The target is a bacterial response regulator.

Target sequence: MKKVLIIEDEKDIAEIIKMSLELEGFKIETALNGFEGLEKIESFGPDIIVLDIIMEGMDGMTMKKRMKKDIPVIVASACDKATRTKIESEIKVNSWLEKPFEIDELVNEVKLLTGGK

Starting nanobody, numbered sequentially along the chain: QVQLQESGGGLVQAGGSLRLSCTVSGRLSSGSVIGWFRQAAGKGREFVAAMIWELDRPYHTDSVKGRFTISKDSAKNTMYLQMNSLKPEDTAVYYCAHFTRRFRLKPDGSNINWGQGTQVTVSS

This is the structural model for those sequences.
């Protein structure tokens, strides 16, 4: 069972994404901010990270240190080019989902990047 | 447009039971989900339970598993939330909501179609 960490500051949306992925057989933890997200990278040990927010204090170098192996990262955001360049300079981003996007698109990317069915 | 009408709220003592109803009108798509959220005074809204409408597939969050049961009466286009073993912490306005698994996640937060809400108060 593949584990997905969802980092999303809108709780209603985080729970809907969690429901959508749990129904596809994934194990889910959510985090409402970057500090909680960093803690759960270690405690939950996700197989993939969905980063649906860009947060002050979410440090790519800290994420890299806490990820014991290459963990795929999907960034779901409406951020500018400079912010994308900064993030990509610090961590490897496997997929960008620019808002607005359909939840099914996110589910399909998670399945693809985890080798799911 | 889907329209939602909640009913069944009220005052109940801790340990008691209450059944909420949400009557759905309008056209539902194959991916439609009808669910319950709740909001306690001064708190953010919290997801409680949902029904994937055409599949009769329930979903309950961990906070209510074993105490709350979502069900559907297709003949009446009505979803029910049976709430047992109620605690003062369950006190909230309960909102029926409609969304689809194919909805667009918009930056302005307009992703969910909300009902008017019904108050549930659990006294100690």
């Amino acid at each position: 069972m593949k584990k997905v960490l969802i980092i999303e500051d809108e709780k209603d949306i985080a729970e809907i994404i969690k429901m959508s992925l749990e129904l596809e057989g994934f194990k889910i933890e959510t985090a409402l901010n970057g500090f909680e997200g960093l803690e759960k990278i270690e405690s939950f040990g996700p197989d993939i990270i969905v980063l649906d927010i860009i947060m002050e204090g979410m440090d790519g170098m800290t994420m890299k240190k806490r990820m014991k192996k290459d963990i795929p990262v999907i960034v779901a955001s409406a951020c500018d080019k400079a912010t994308r360049t900064k993030i990509e300079s610090e961590i490897k981003v496997n997929s960008w989902l620019e808002k607005p996007f359909e939840i099914d698109e996110l589910v399909n990317e998670v399945k693809l990047l985890t080798g799911g069915k | 447009q889907v329209q939602l009408q909640e009913s069944g709220g009220g005052l109940v003592q801790a340990g008691g039971s209450l059944r909420l109803s949400c009557t759905v009108s309008g056209r539902l798509s194959s991916g439609s989900v009808i669910g319950w959220f709740r909001q306690a005074a001064g708190k953010g809204r919290e997801f409680v339970a949902a029904m994937i409408w055409e599949l009769d597939r329930p979903y309950h969050t961990d906070s209510v598993k074993g105490r709350f049961t979502i069900s559907k009466d297709s003949a009446k286009n009505t979803m029910y939330l049976q709430m047992n073993s109620l605690k003062p912490e369950d006190t909230a306005v309960y909102y029926c909501a409609h969304f689809t698994r194919r909805f667009r996640l918009k930056p302005d937060g307009s992703n969910i179609n909300w009902g008017q809400g019904t108050q549930v108060t659990v006294s100690s």

All structures and binding outcomes here are computed predictions, not measurements.

The first candidate, R57G/Y59R/F99I, may well bind far less tightly than the starting design, the initial incumbent. In the binder's CDR2, Arg57 hydrogen-bonds to the backbone of target Leu23, and Tyr59 to target Glu22. In CDR3, Phe99 lies against target Ile16 and Met19. The candidate has no reliable pose, so the loss cannot be assigned to one change.

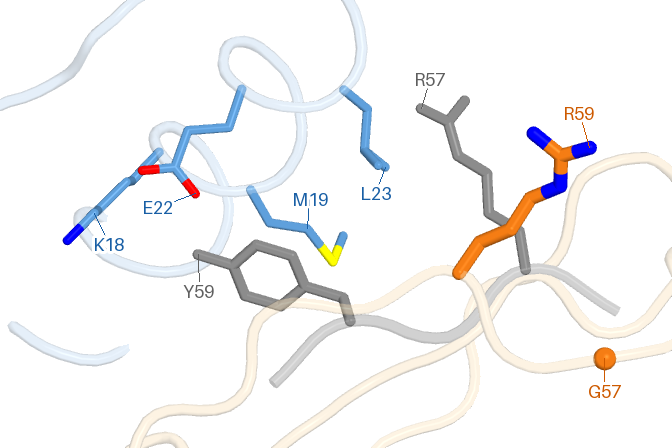
Y59R and R57G on the earlier pose near target Met19, Glu22 and Leu23, with old side chains gray, new ones orange and target residues blue. The close-ups each come from a single predicted structure, whose polar contacts are dashed; the discussion ignores those that don't recur across predictions.

If the binder takes on F99Y/R104K, its engagement will likely be enhanced. Tyr99 keeps target Met19, trades Ile16 for Ile103, and hydrogen-bonds to Ser20 through its added hydroxyl. Lys104, also in CDR3, rests on target Glu102, whereas arginine lay on Pro100. Either change could help, and both enter the incumbent.

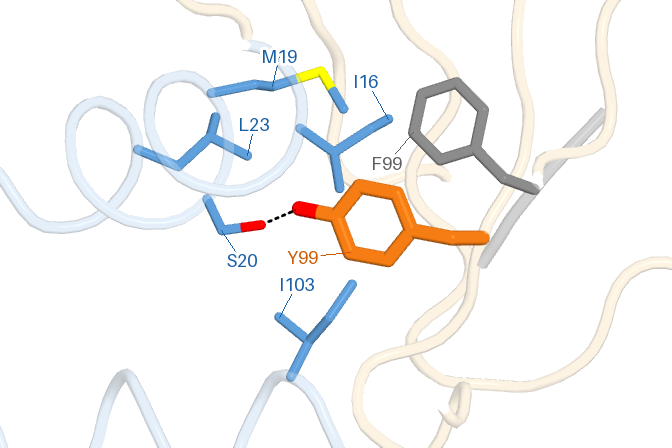
F99Y near target Ile16, Met19, Ser20 and Ile103.

Set against this incumbent, V33I/Y99F is predicted to bind less well. In CDR1, Val33 touches target Met19 and Leu23, but isoleucine keeps only Met19. Phe99 returns to target Ile16 and gives up Ser20 and Ile103. The result is consistent with a preference for tyrosine, though Ile33 may share responsibility.

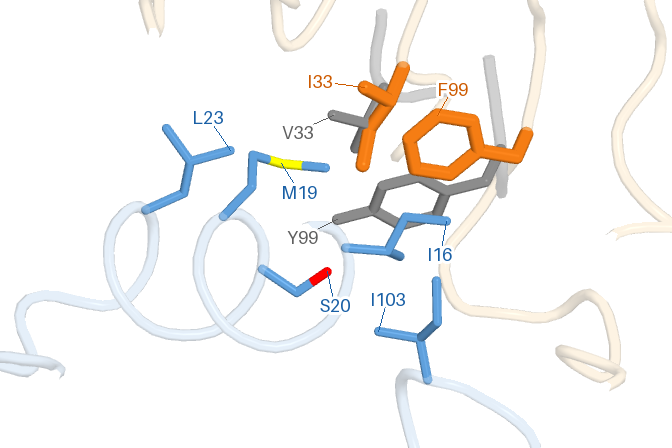
Y99F and V33I near target Met19, Ser20, Leu23 and Ile103.

The computed effect of R101A/F103L/D108S is a large reduction in binding. Binder Arg101 forms a salt bridge with target Glu24, binder Phe103 lies on target Ile103, and binder Asp108 only grazes the surface. Shrinking these CDR3 side chains together leaves no dependable model of the complex.

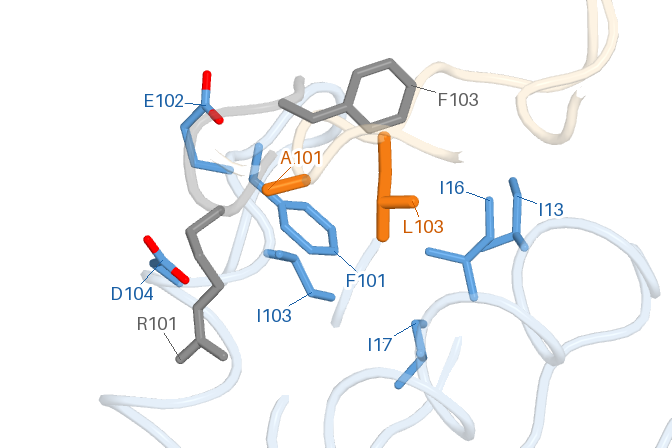
R101A and F103L near target Ile103 and Asp104.

The Y99L/R102A/P107T candidate is expected to be a much weaker binder. It removes the ring and hydroxyl of Tyr99, the salt bridge from Arg102 to target Glu102, and the proline that rests on target Ala78 and Lys99. Its placement is too uncertain to show which loss matters.

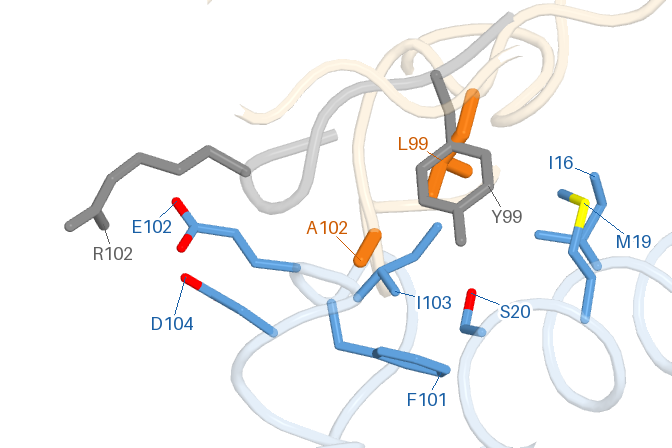
Y99L and R102A on the earlier pose near target Met19, Ser20 and Glu102.

When you put K106G/I112F into CDR3, predicted affinity falls sharply. Lys106 only brushes the target, while Ile112 sits against target Asp12 and Ile16. Glycine could loosen the loop, or the ring could fit poorly here, but no convincing pose emerges to distinguish these possibilities.

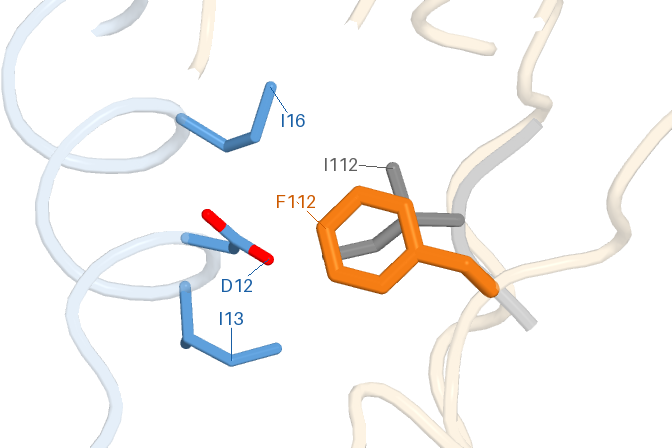
I112F near target Asp12, Ile13 and Ile16.

Taken alone, L105V may well leave the binder holding far less tightly. In the incumbent, Leu105 reaches target Ile13 and Ile17 while its backbone hydrogen-bonds to that of target Phe101. The candidate cannot be placed with confidence. Valine is shorter and branches next to the backbone, so it plausibly fails to fill this hydrophobic site.

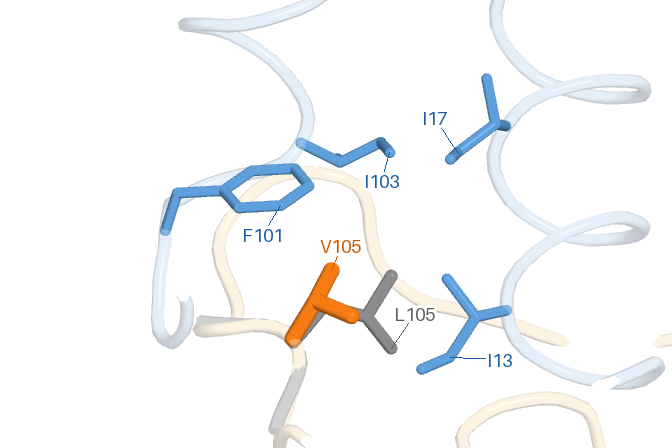
L105V near target Ile13, Ile17, Phe101 and Ile103.

With Y59V/L105W, engagement will likely be impaired. Val59 still touches target Glu22 and adds Leu23. Trp105 preserves the backbone bond and meets target Ile13, Ile16 and Ile103, but loses Ile17. Binder Tyr99, Pro107 and Ile112 each lose a contact, suggesting that the bulky ring disturbs CDR3, although Val59 may also contribute.

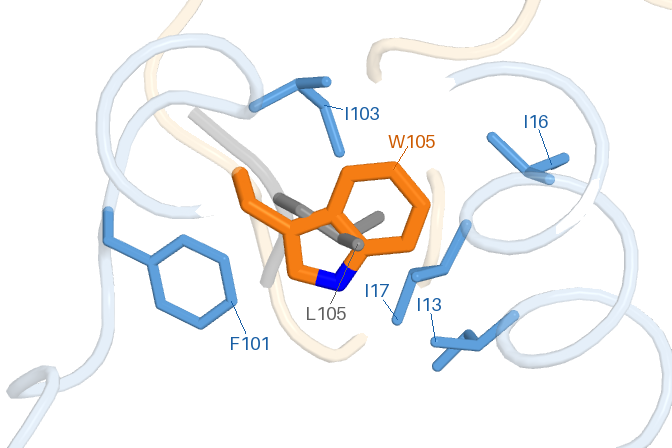
L105W near target Ile13, Ile16, Ile17 and Ile103.

Compared with the incumbent, K104R/I112H is modelled as far inferior. Arginine keeps the positive charge beside target Glu102, while histidine puts a polar ring where isoleucine met target Ile16. That mismatch is a plausible cause, but no trustworthy pose supports it.

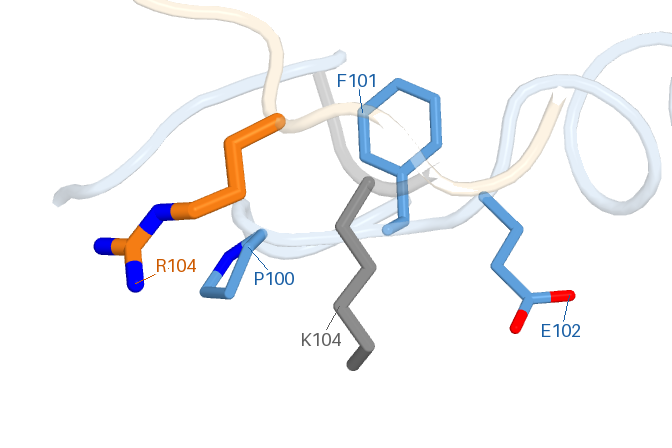
K104R near target Pro100, Phe101 and Glu102.

The predicted effect of Y59D/T100S is a steep drop in binding. Binder Thr100 has no lasting target contact, whereas Tyr59 lies against target Glu22. Aspartate there could repel the glutamate, though the model settles on no clear arrangement.

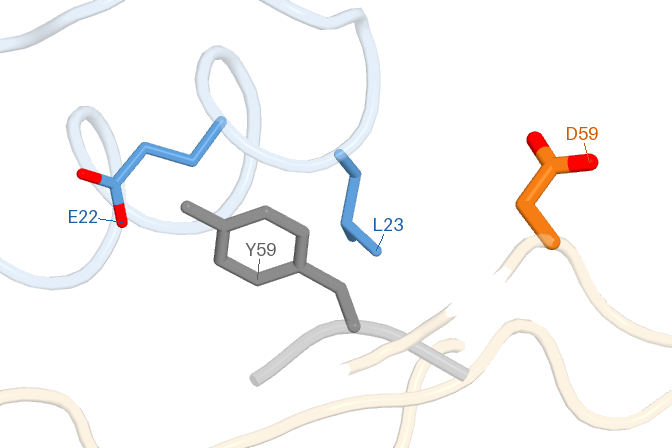
Y59D on the earlier pose near target Glu22 and Leu23.

The R101P candidate is predicted to be a stronger binder. Proline gives up the salt bridge to target Glu24 but also removes a positive charge close to target Lys111. It keeps the backbone bond to target Asp104 and adds one to Ile103. Elsewhere, binder Tyr59 regains its hydrogen bond to target Glu22, and Tyr99 loses its bond to Ser20. Less repulsion and a stiffer loop may explain the gain, and R101P joins the incumbent.

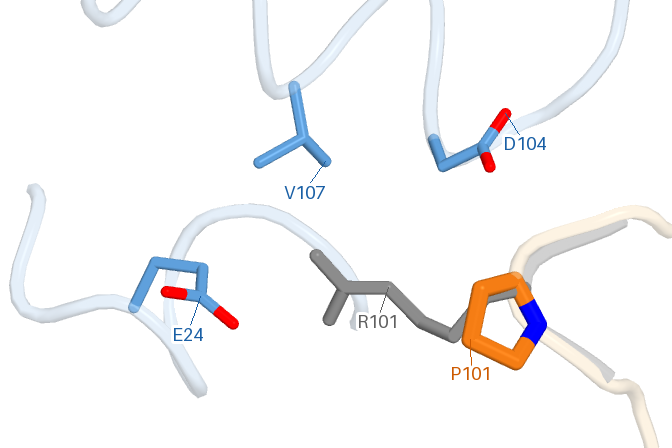
R101P near target Glu24, Asp104 and Val107.

Put R102S/D108G into this binder, and computed affinity falls steeply. Serine cannot keep the salt bridge to target Glu102, and glycine replaces an aspartate that only skims target Glu10 and Ile13. Added loop flexibility could matter, but the binding geometry is unresolved.

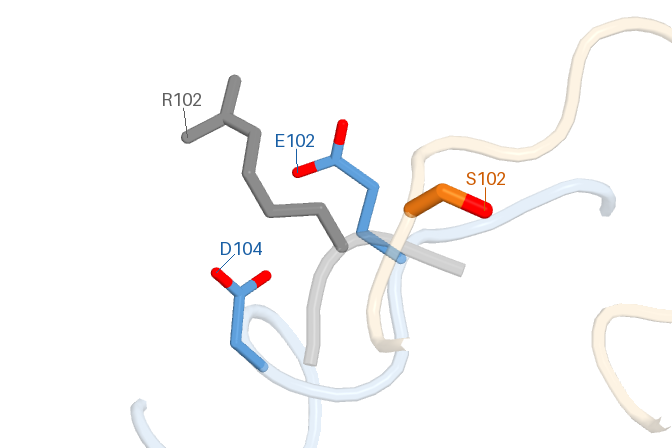
R102S on the earlier pose near target Glu102 and Asp104.

The P58A/R102S candidate may well bind far less tightly than the incumbent. It lacks the same salt bridge and yields no credible pose. Binder Pro58 makes no persistent target contact, so any role it has is probably in shaping CDR2.

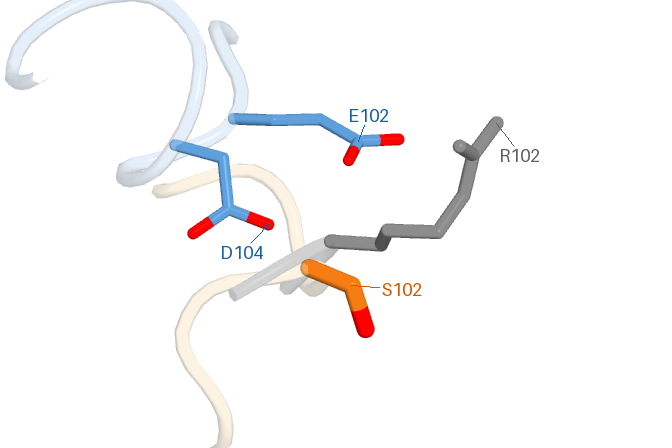
R102S near target Glu102 and Asp104.

If the binder takes on R102S alone, engagement will likely be preserved. Serine hardly reaches target Glu102, while binder Lys104 gains contact with target Phe101. The salt bridge thus appears dispensable, which points to D108G and P58A, alone or combined with serine, in the preceding losses. The incumbent keeps Arg102.

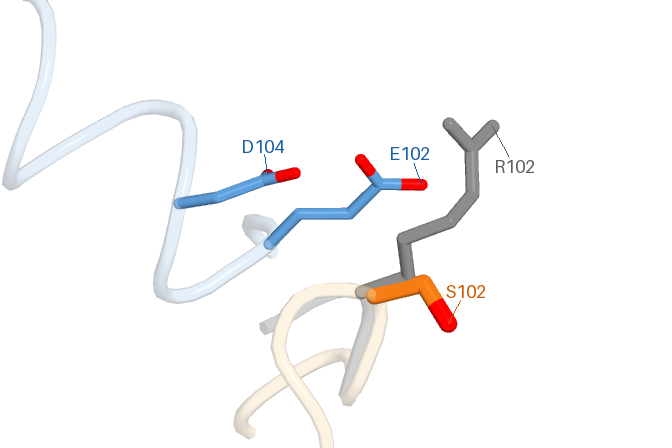
R102S beside target Glu102 and Asp104.

Set against the incumbent, Y59L/D108N is predicted to be much poorer. Leu59 touches target Glu22 and Leu23 but cannot make tyrosine's hydrogen bond. Asn108 loses aspartate's faint contacts and its charge. The missing bond may contribute, but these modest differences do not fully explain so large a drop.

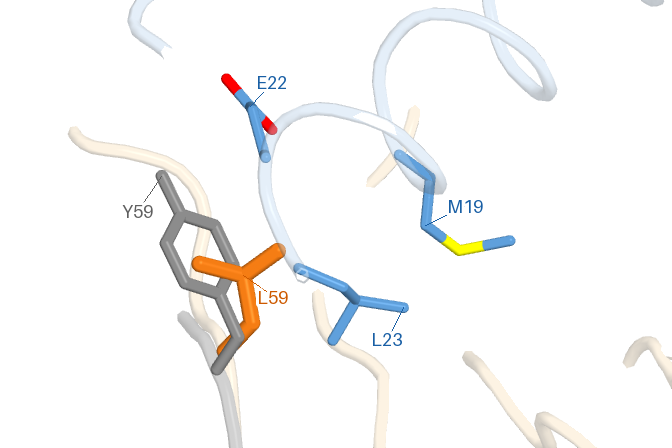
Y59L near target Met19, Glu22 and Leu23.

The expected effect of Y99L/K104R is a severe reduction in binding. Tyr99 spans target Met19, Ser20 and Ile103, and Lys104 lies on target Glu102. No well-defined complex results. Arginine at 104 allowed a pose in the starting design, so suspicion falls more on the lost aromatic ring.

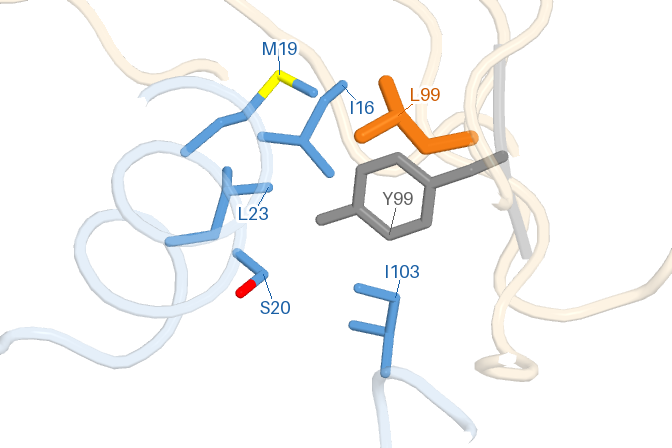
Y99L on the earlier pose near target Met19, Ser20 and Ile103.

The F103T/G109L/I112F candidate is modelled as a stronger binder. Thr103 retains the backbone bond to target Ile103. Leu109 covers target Asp12, Ile13 and Ile16, where glycine only grazed Ile13. Phe112 keeps target Ile16 and trades Asp12 for Ile103. Fuller hydrophobic coverage is a likely reason, though no single change can be credited. Phe112 also appeared in the poorer K106G/I112F, so its company evidently matters. All three changes are kept.

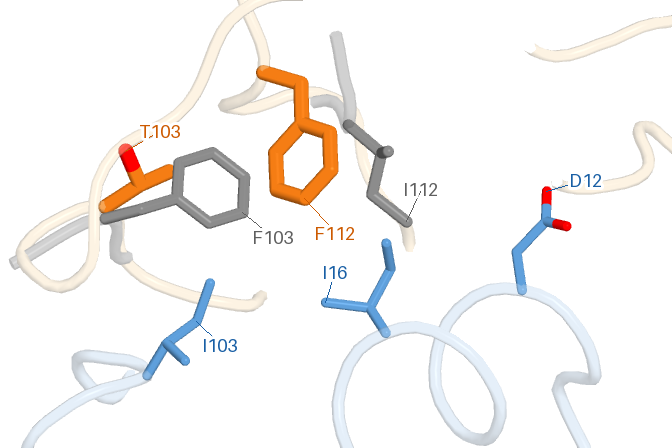
I112F and F103T near target Asp12, Ile16 and Ile103.

This candidate is the best overall, carrying F99Y/R101P/F103T/R104K/G109L/I112F. It is predicted to bind far better than the starting design, with moderate confidence in the modelled interface.

Final sequence: QVQLQESGGGLVQAGGSLRLSCTVSGRLSSGSVIGWFRQAAGKGREFVAAMIWELDRPYHTDSVKGRFTISKDSAKNTMYLQMNSLKPEDTAVYYCAHYTPRTKLKPDLSNFNWGQGTQVTVSS

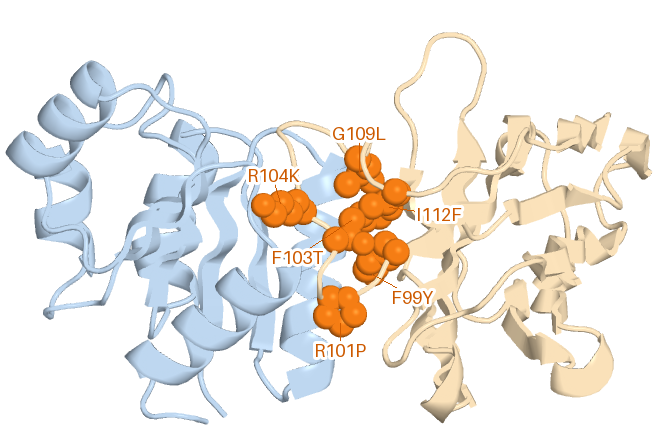
The final complex, with the target pale blue, the binder pale orange and changed side chains as orange spheres.

The predictions favor a binder that covers the target's hydrophobic helical surface at Ile13, Ile16, Ile17 and Ile103. CDR3 does this with an aromatic residue at 99, leucine at 105, and the pairing of Leu109 with Phe112. They also favor backbone hydrogen bonds from binder positions 101, 103 and 105 to target Phe101, Ile103 and Asp104, with proline preferred to arginine at 101. Binder Phe47 and CDR2 cover target Met19 and Leu23, and Tyr59 supplies a hydrogen bond to target Glu22.

The salt bridges from binder positions 101 and 102 appear expendable. The clearest change to avoid is shortening Leu105 to valine. On evidence from combined changes only, the predictions also discourage replacing Tyr59, putting an aliphatic residue at 99 or histidine at 112, and altering Pro58, Lys106 or Asp108, which may support the loops despite making little contact with the target.